A nanobody against NHE-RF1

The nanobody in this study covers a patch of human Na(+)/H(+) exchange regulatory cofactor NHE-RF1 formed by the beginning of the target chain, neighbouring strands and loops, and short stretches of helix. Much of this surface is hydrophobic, with polar and charged side chains interspersed. Every structure and outcome described here is a computed prediction, not a measurement.

The target sequence is: GMLPRLCCLEKGPNGYGFHLHGEKGKLGQYIRLVEPGSPAEKAGLLAGDRLVEVNGENVEKETHQQVVSRIRAALNAVRLLVVDPETSTTL

The starting nanobody is: QVQLQESGGGLVQPGGSLRLSCAASGFTFSEAIMSWVRQAPGEGREWVSFIPFQSGRPYYADSVKGRFTIARDNVKNTLYLLMDSLKSDDTAVYYCAKGEIVRSRYGRPYWGQGTQVTVSS

The two are predicted to dock like this:
């Protein structure tokens, strides 16, 4: 748990199966929910993970909508660099 | 077989500087997330810094931000940690770690043997 993870998701019939969360007054997005059996779960995403990069681009200072747009721009797959909740939040 | 060999530790006075090196072999270094982790006496391991391969953008723990610089040399397969303005709280064994491209949270990183850094006056 202390190290960054690069989660490589391939889109399934129902998408990737995770939900993003942004806290009011704070920058950055976290994984709010990972659907059981989804590509996100199989790739090792966990609720509470902080999203650091999408496809090699830093997203720590982006809005929820900007991050969602980056994820949707990828046709069939997305690479998410994440850190778990036990890692410093000041990345 | 993955091998990570840290070096460059030593005894230094507060305010001093050190450069740690980590020689890597047995994997495609240019495609790895590389990290520094430290362990002070009697404590658990604390994440210090990491550098992903795609962006090359360094990330730091708050405790070292502005004082430490992580760098990677993909030609020499070497990871560096440049430590400036060292404090007694930085005393620890420093480990180089290879992060996997992980399909689950429970994928195991590989660790080096560590190099001792002691900051004492």
């Amino acid at each position: 748990g202390m190290l960054p993870r690069l989660c490589c998701l391939e889109k399934g019939p129902n998408g990737y199966g995770f939900h993003l969360h942004g806290e009011k007054g704070k920058l950055g997005q976290y994984i709010r929910l990972v659907e059981p059996g989804s590509p996100a779960e199989k790739a090792g995403l966990l609720a509470g993970d902080r999203l650091v990069e999408v496809n090699g681009e830093n997203v720590e200072k982006e809005t929820h909508q900007q991050v969602v747009s980056r994820i949707r721009a990828a046709l069939n797959a997305v690479r998410l660099l994440v850190v778990d909740p036990e890692t410093s939040t000041t990345l | 077989q993955v091998q990570l060999q840290e070096s460059g530790g030593g005894l230094v006075q507060p305010g001093g500087s050190l450069r740690l090196s980590c020689a890597a072999s047995g994997f495609t270094f240019s495609e790895a997330i590389m990290s520094w982790v430290r362990q002070a006496p009697g404590e658990g391991r604390e994440w210090v810094s990491f550098i992903p391969f795609q962006s090359g953008r360094p990330y730091y723990a708050d405790s070292v931000k502005g004082r430490f610089t992580i760098a990677r040399d993909n030609v020499k397969n070497t990871l560096y940690l440049l430590m400036d303005s060292l404090k007694s709280d930085d005393t620890a064994v420093y480990y180089c770690a290879k992060g996997e491209i992980v399909r689950s949270r429970y994928g195991r990183p590989y660790w080096g043997q560590g190099t001792q850094v002691t900051v004492s006056s």

Residues are numbered sequentially along each chain, not by an antibody scheme, and CDR1 to CDR3 are the nanobody's variable loops. All substitutions are in the binder. Each candidate is compared with the parent sequence, the best design up to that point.

The first candidate models phenylalanine 50 to serine, which appears to impair binding. In CDR2, Phe50 rests against the target's Pro4 and Val83, whereas the serine variant cannot be placed reliably on the target. A small polar group probably leaves this hydrophobic patch uncovered. Phe50 stays.

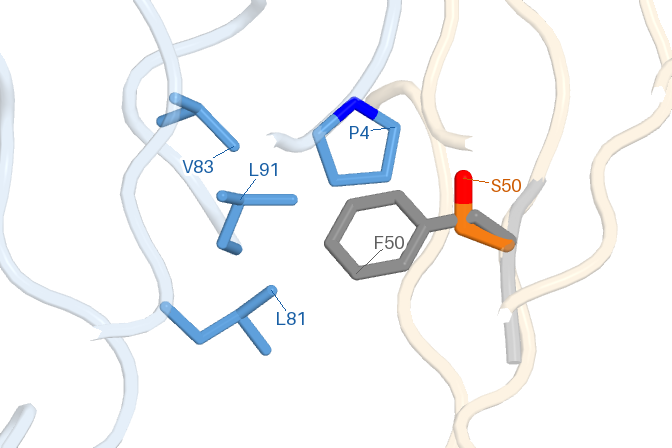
Phenylalanine 50 (gray) to serine (orange), with the variant overlaid on the parent's pose and target Pro4, Leu81, Val83 and Leu91 in blue. Only one of the repeated predictions is pictured each time, with dashes for its possible hydrogen bonds; the description keeps to bonds found in a majority of the models.

The tyrosine 106 to arginine variant is predicted to engage the target far more strongly than the parent sequence does. Tyr106, in CDR3, has no lasting contact, while Arg106 lies against target Gly44, albeit near the like charge of target Arg5. Elsewhere, binder Ile33 gains contact with target Arg5 and Leu6, and binder Glu100 forms a backbone hydrogen bond with that leucine. Better seating of the loops may outweigh the repulsion. This candidate becomes the parent sequence.

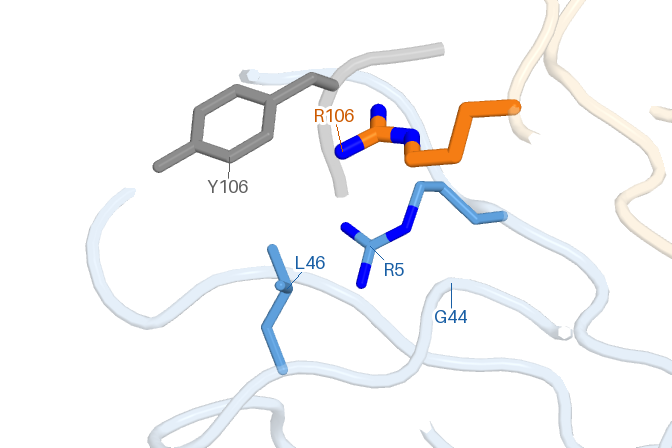
Tyrosine 106 to arginine near target Arg5, Gly44 and Leu46, with the earlier binder overlaid on the new pose.

After isoleucine 33 to leucine and arginine 103 to tyrosine, the computed affinity is far lower. In the parent, Ile33 of CDR1 sits among target Pro4, Arg5, Leu6 and Leu81, and Arg103 of CDR3 meets target Cys8. The candidate has no dependable binding geometry, and this comparison cannot say which substitution is responsible. The pair is set aside.

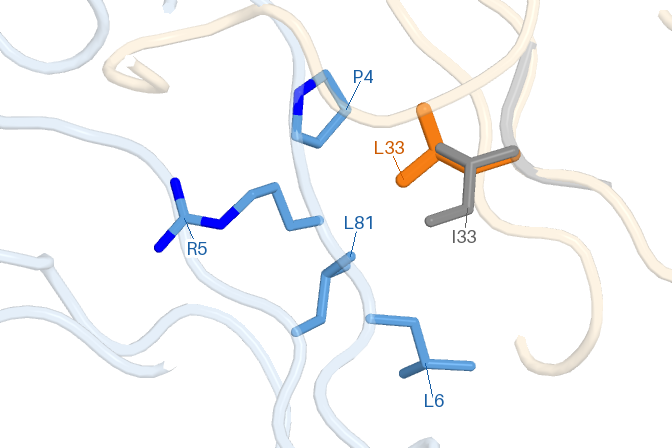
Isoleucine 33 to leucine, overlaid on the parent's pose, with target Pro4, Arg5, Leu6 and Leu81.

If serine 35 were changed to lysine, the model suggests, binding would be severely compromised. Ser35 of CDR1 only grazes target Leu3 and Pro4, and with lysine no convincing complex emerges. There is probably too little room for a long, charged side chain beside these nonpolar residues, and serine remains.

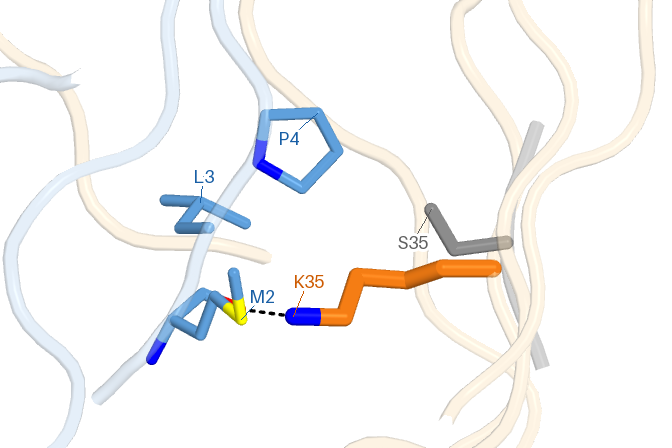
Serine 35 to lysine beside target Met2, Leu3 and Pro4.

With serine 55 to leucine and glycine 99 to valine installed, the nanobody is expected to be a far inferior binder. Ser55 of CDR2 hydrogen-bonds to target Glu53, and Gly99 of CDR3 just brushes target Pro4. Leucine lacks the hydroxyl and valine may crowd the proline, but the candidate's placement is uncertain and the effects cannot be separated. Neither is kept.

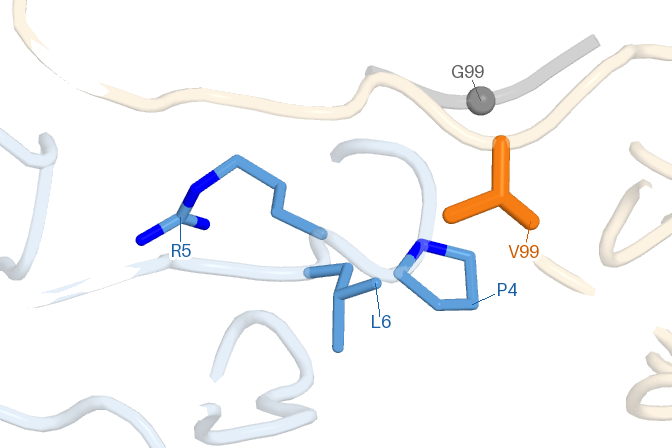
Glycine 99 to valine beside target Pro4, Arg5 and Leu6.

Think of glutamine 54 to isoleucine, together with arginine 103 to tyrosine, as a predicted upgrade to binding. Gln54 of CDR2 touches target Gly56, and Ile54 extends this contact to target Leu6 and Arg79, plausibly burying more nonpolar surface. Tyr103 meets target Cys8 as arginine does. Binder Ser55 and Tyr59 also settle against target Gly56 and Glu53, respectively. The new contacts cluster in CDR2, although neither substitution is tested alone, and both pass into the parent sequence. That Tyr103 is tolerated here casts suspicion on Leu33 in the earlier pair.

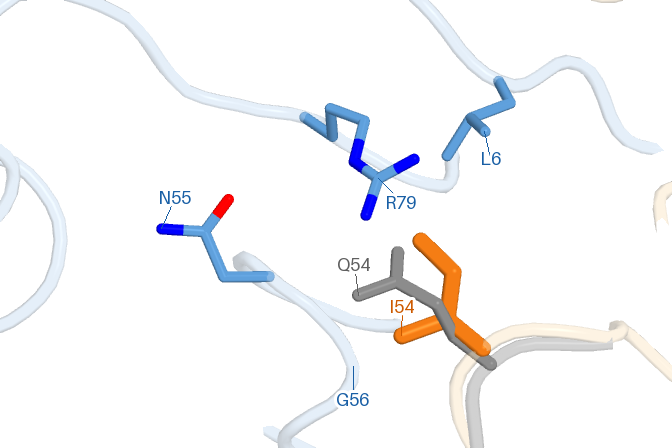
Glutamine 54 to isoleucine with target Leu6, Asn55, Gly56 and Arg79.

What is modeled next is arginine 105 to aspartate, and it appears to weaken binding. The backbone of Arg105, in CDR3, hydrogen-bonds to that of target Lys42, whereas Asp105 makes no persistent contact. Since the lost bond belongs to the main chain, the charge reversal may act by shifting the loop. Arg105 is retained.

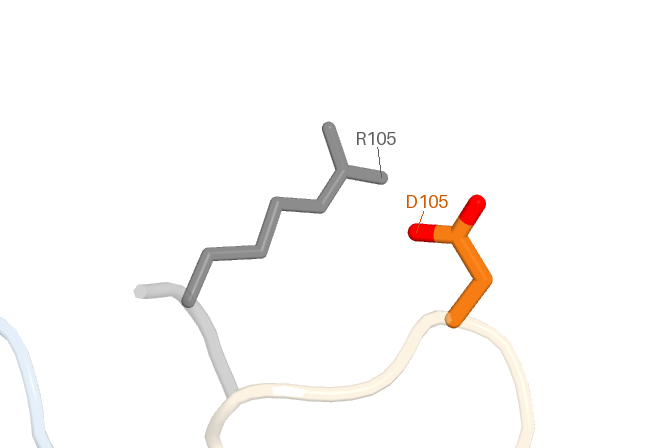
Arginine 105 to aspartate, with the earlier binder overlaid on the new pose and no target residue near enough to draw.

The variant combining glutamate 100 to tyrosine with valine 102 to threonine is predicted to engage the target less strongly than the parent sequence. These CDR3 positions keep their backbone hydrogen bonds to target Leu6 and Cys8, and Tyr100 adds contact with target Arg5. Thr102 trades valine's nonpolar contact with target Ala43 for a hydrogen bond to its backbone. That bond may not repay the cost of stripping water from a hydroxyl, though either substitution could be responsible. The parent stands.

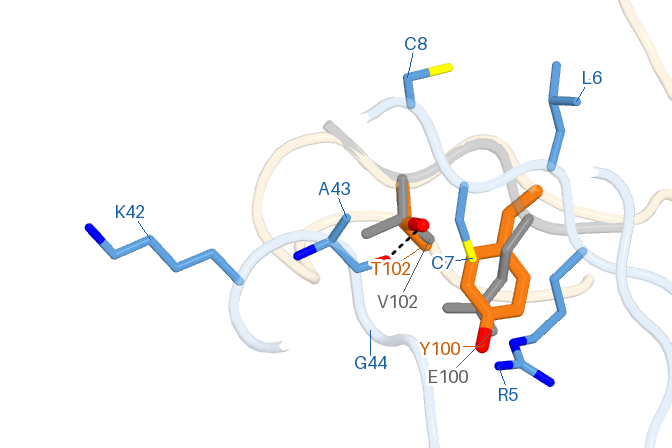
Glutamate 100 to tyrosine and valine 102 to threonine, with target residues including Arg5, Leu6, Cys8 and Ala43.

After tyrosine 59 to methionine, the predicted affinity is much lower. Tyr59 of CDR2 lies against target Val52 and Glu53 and hydrogen-bonds to target Glu53 and Asn58. The methionine variant finds no reliable pose, presumably because a flexible thioether replaces neither the flat ring nor its hydroxyl. Tyr59 stays.

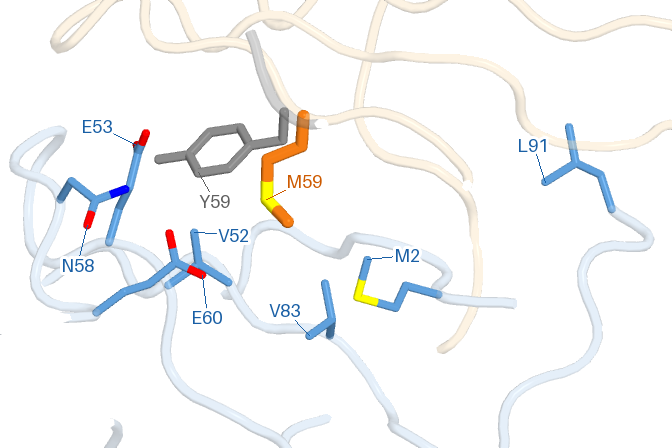
Tyrosine 59 to methionine, with target residues including Val52, Glu53 and Asn58.

If tyrosine 103 were changed to phenylalanine, binding would be expected to suffer greatly. Tyr103 rests on target Cys8, but Phe103 leaves it and only skims target Lys42 and Ala43. The hydroxyl may help position the ring, although no modeled hydrogen bond accounts for so large an effect. The substitution is dropped.

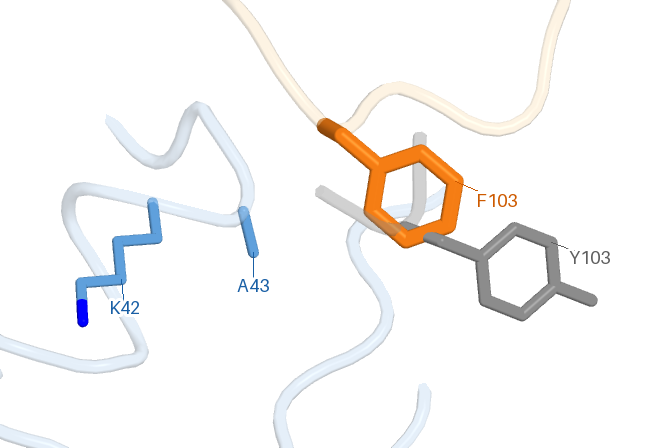
Tyrosine 103 to phenylalanine near target Lys42 and Ala43, with the earlier binder overlaid on the new pose.

With lysine 98 to methionine installed, the nanobody is predicted to be an inferior binder. Lys98, at the base of CDR3, has a glancing contact with target Leu3 that methionine does not maintain. So small a difference does not readily explain the result. Lysine is kept.

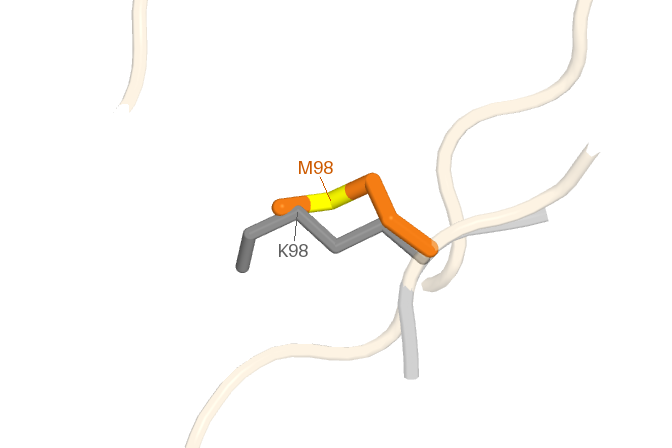
Lysine 98 to methionine, with no target residue close enough to show.

Think of tyrosine 103 to tryptophan as a large downgrade to computed binding. Trp103 loses the contact with target Cys8 and finds no stable replacement, while binder Val102 loses its backbone hydrogen bond to the same cysteine. The larger ring seems to disturb the pairing of CDR3 with the target strand. Tyr103 again remains.

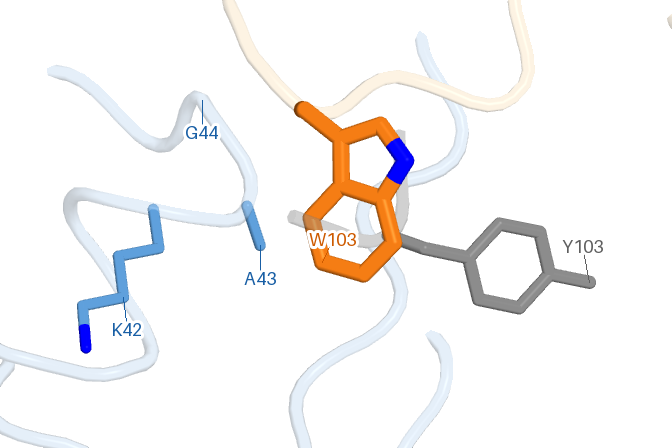
Tyrosine 103 to tryptophan near target Lys42, Ala43 and Gly44, with the earlier binder overlaid on the new pose.

Modeled here are phenylalanine 50 to methionine and valine 102 to asparagine, which together appear to impair binding severely. Met50 keeps target Pro4 but exchanges target Val83 for Leu81. Asn102 still touches target Ala43 and pairs with target Leu6, but it now lies against target Cys8 and bonds to that backbone through its side chain instead of its main chain. Binder Tyr103 loses target Cys8, and framework Trp111 loses target Leu3. The disturbance is widespread and cannot be assigned to one substitution. Neither is adopted.

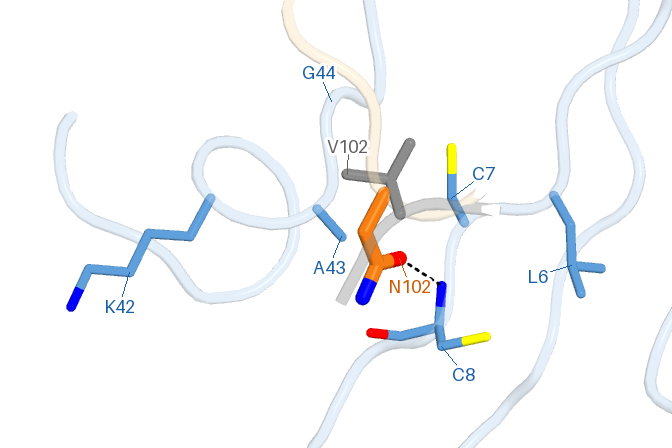
Valine 102 to asparagine, with target residues including Leu6, Cys8 and Ala43.

The isoleucine 101 to valine variant is computed to engage the target more strongly than the parent sequence. Either side chain at this CDR3 position lies against target Leu6, so the contacts do not explain the gain. The smaller residue may simply fit with less strain. Val101 is carried forward.

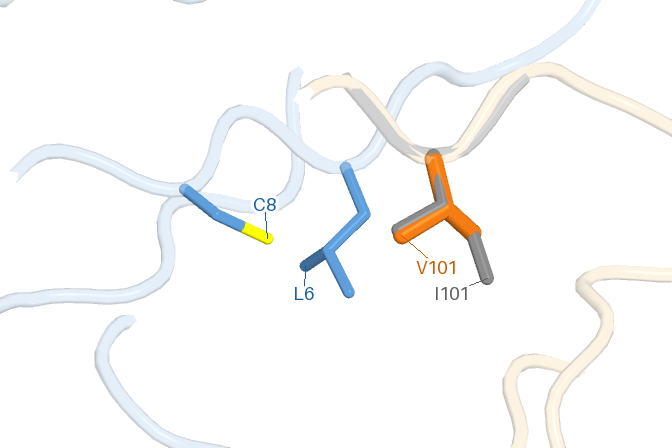
Isoleucine 101 to valine beside target Leu6 and Cys8.

After valine 102 to isoleucine, the predicted affinity is about the same. Ile102 preserves the backbone hydrogen bonds to target Leu6 and Cys8 and the contact with target Ala43, and also reaches target Arg5. Either branched, nonpolar side chain seems to serve, and the parent keeps valine.

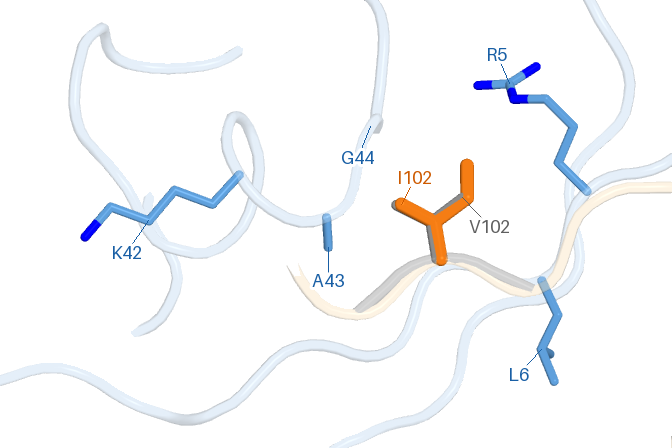
Valine 102 to isoleucine, with target residues including Arg5, Leu6 and Ala43.

If phenylalanine 53 to isoleucine and proline 109 to alanine were made together, binding would, by prediction, be compromised. Phe53 of CDR2 rests on target Leu6 and Pro109 of CDR3 on target Leu3, while their smaller replacements scarcely reach these leucines. Reduced hydrophobic contact at either site could explain the loss, and the pair is not kept.

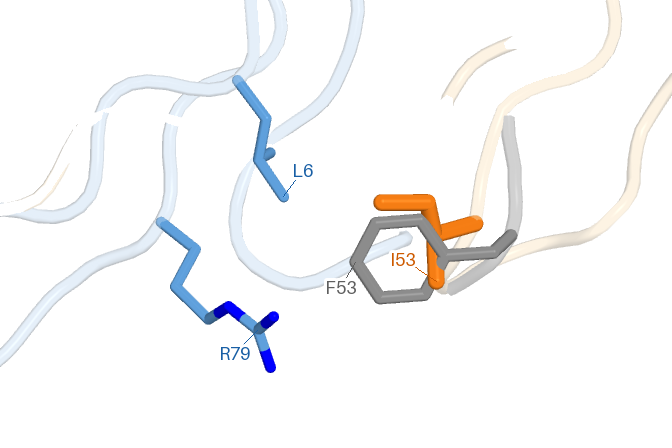
Phenylalanine 53 to isoleucine beside target Leu6 and Arg79.

The best design of the series carries glutamine 54 to isoleucine, isoleucine 101 to valine, arginine 103 to tyrosine and tyrosine 106 to arginine. It is predicted to bind far better than the start, and its interface is modeled with confidence.

Its sequence is: QVQLQESGGGLVQPGGSLRLSCAASGFTFSEAIMSWVRQAPGEGREWVSFIPFISGRPYYADSVKGRFTIARDNVKNTLYLLMDSLKSDDTAVYYCAKGEVVYSRRGRPYWGQGTQVTVSS

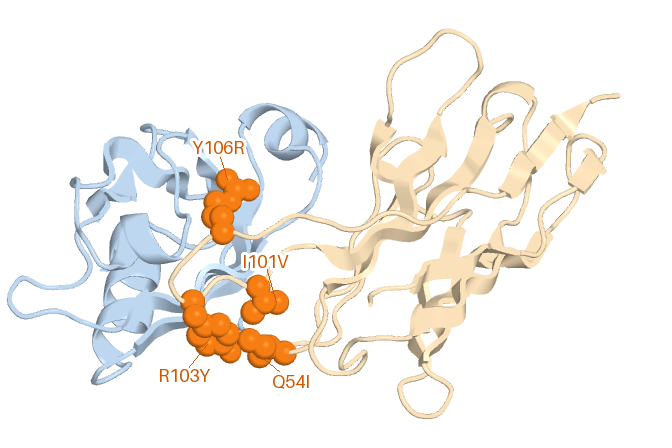
The final complex, with the target pale blue, the binder pale orange and side chains that differ from the start as orange spheres.

The predictions favor a binder that pairs its CDR3 backbone, at positions 100 and 102, with target Leu6 and Cys8, and surrounds this pairing with fitted hydrophobic contacts. In the binder, they prefer valine over isoleucine at 101, either of these at 102, tyrosine over phenylalanine or tryptophan at 103, lysine at 98, and arginine at 105 and 106. Binder Ile33, Phe50, Phe53, Ile54 and Pro109 cover the nonpolar surface around target Leu3, Pro4, Leu6 and Val83, while the hydroxyls of binder Ser55 and Tyr59 meet target Glu53, with Tyr59 also reaching target Asn58.

The predictions disfavor a long, charged residue at binder position 35, an acid at 105, and loss of the aromatic side chain at 50 or 59. Polar residues at 102, leucine at 33, added bulk at 55, 99 or 100, and smaller residues at 53 or 109 also look unfavorable, although that evidence comes only from paired substitutions.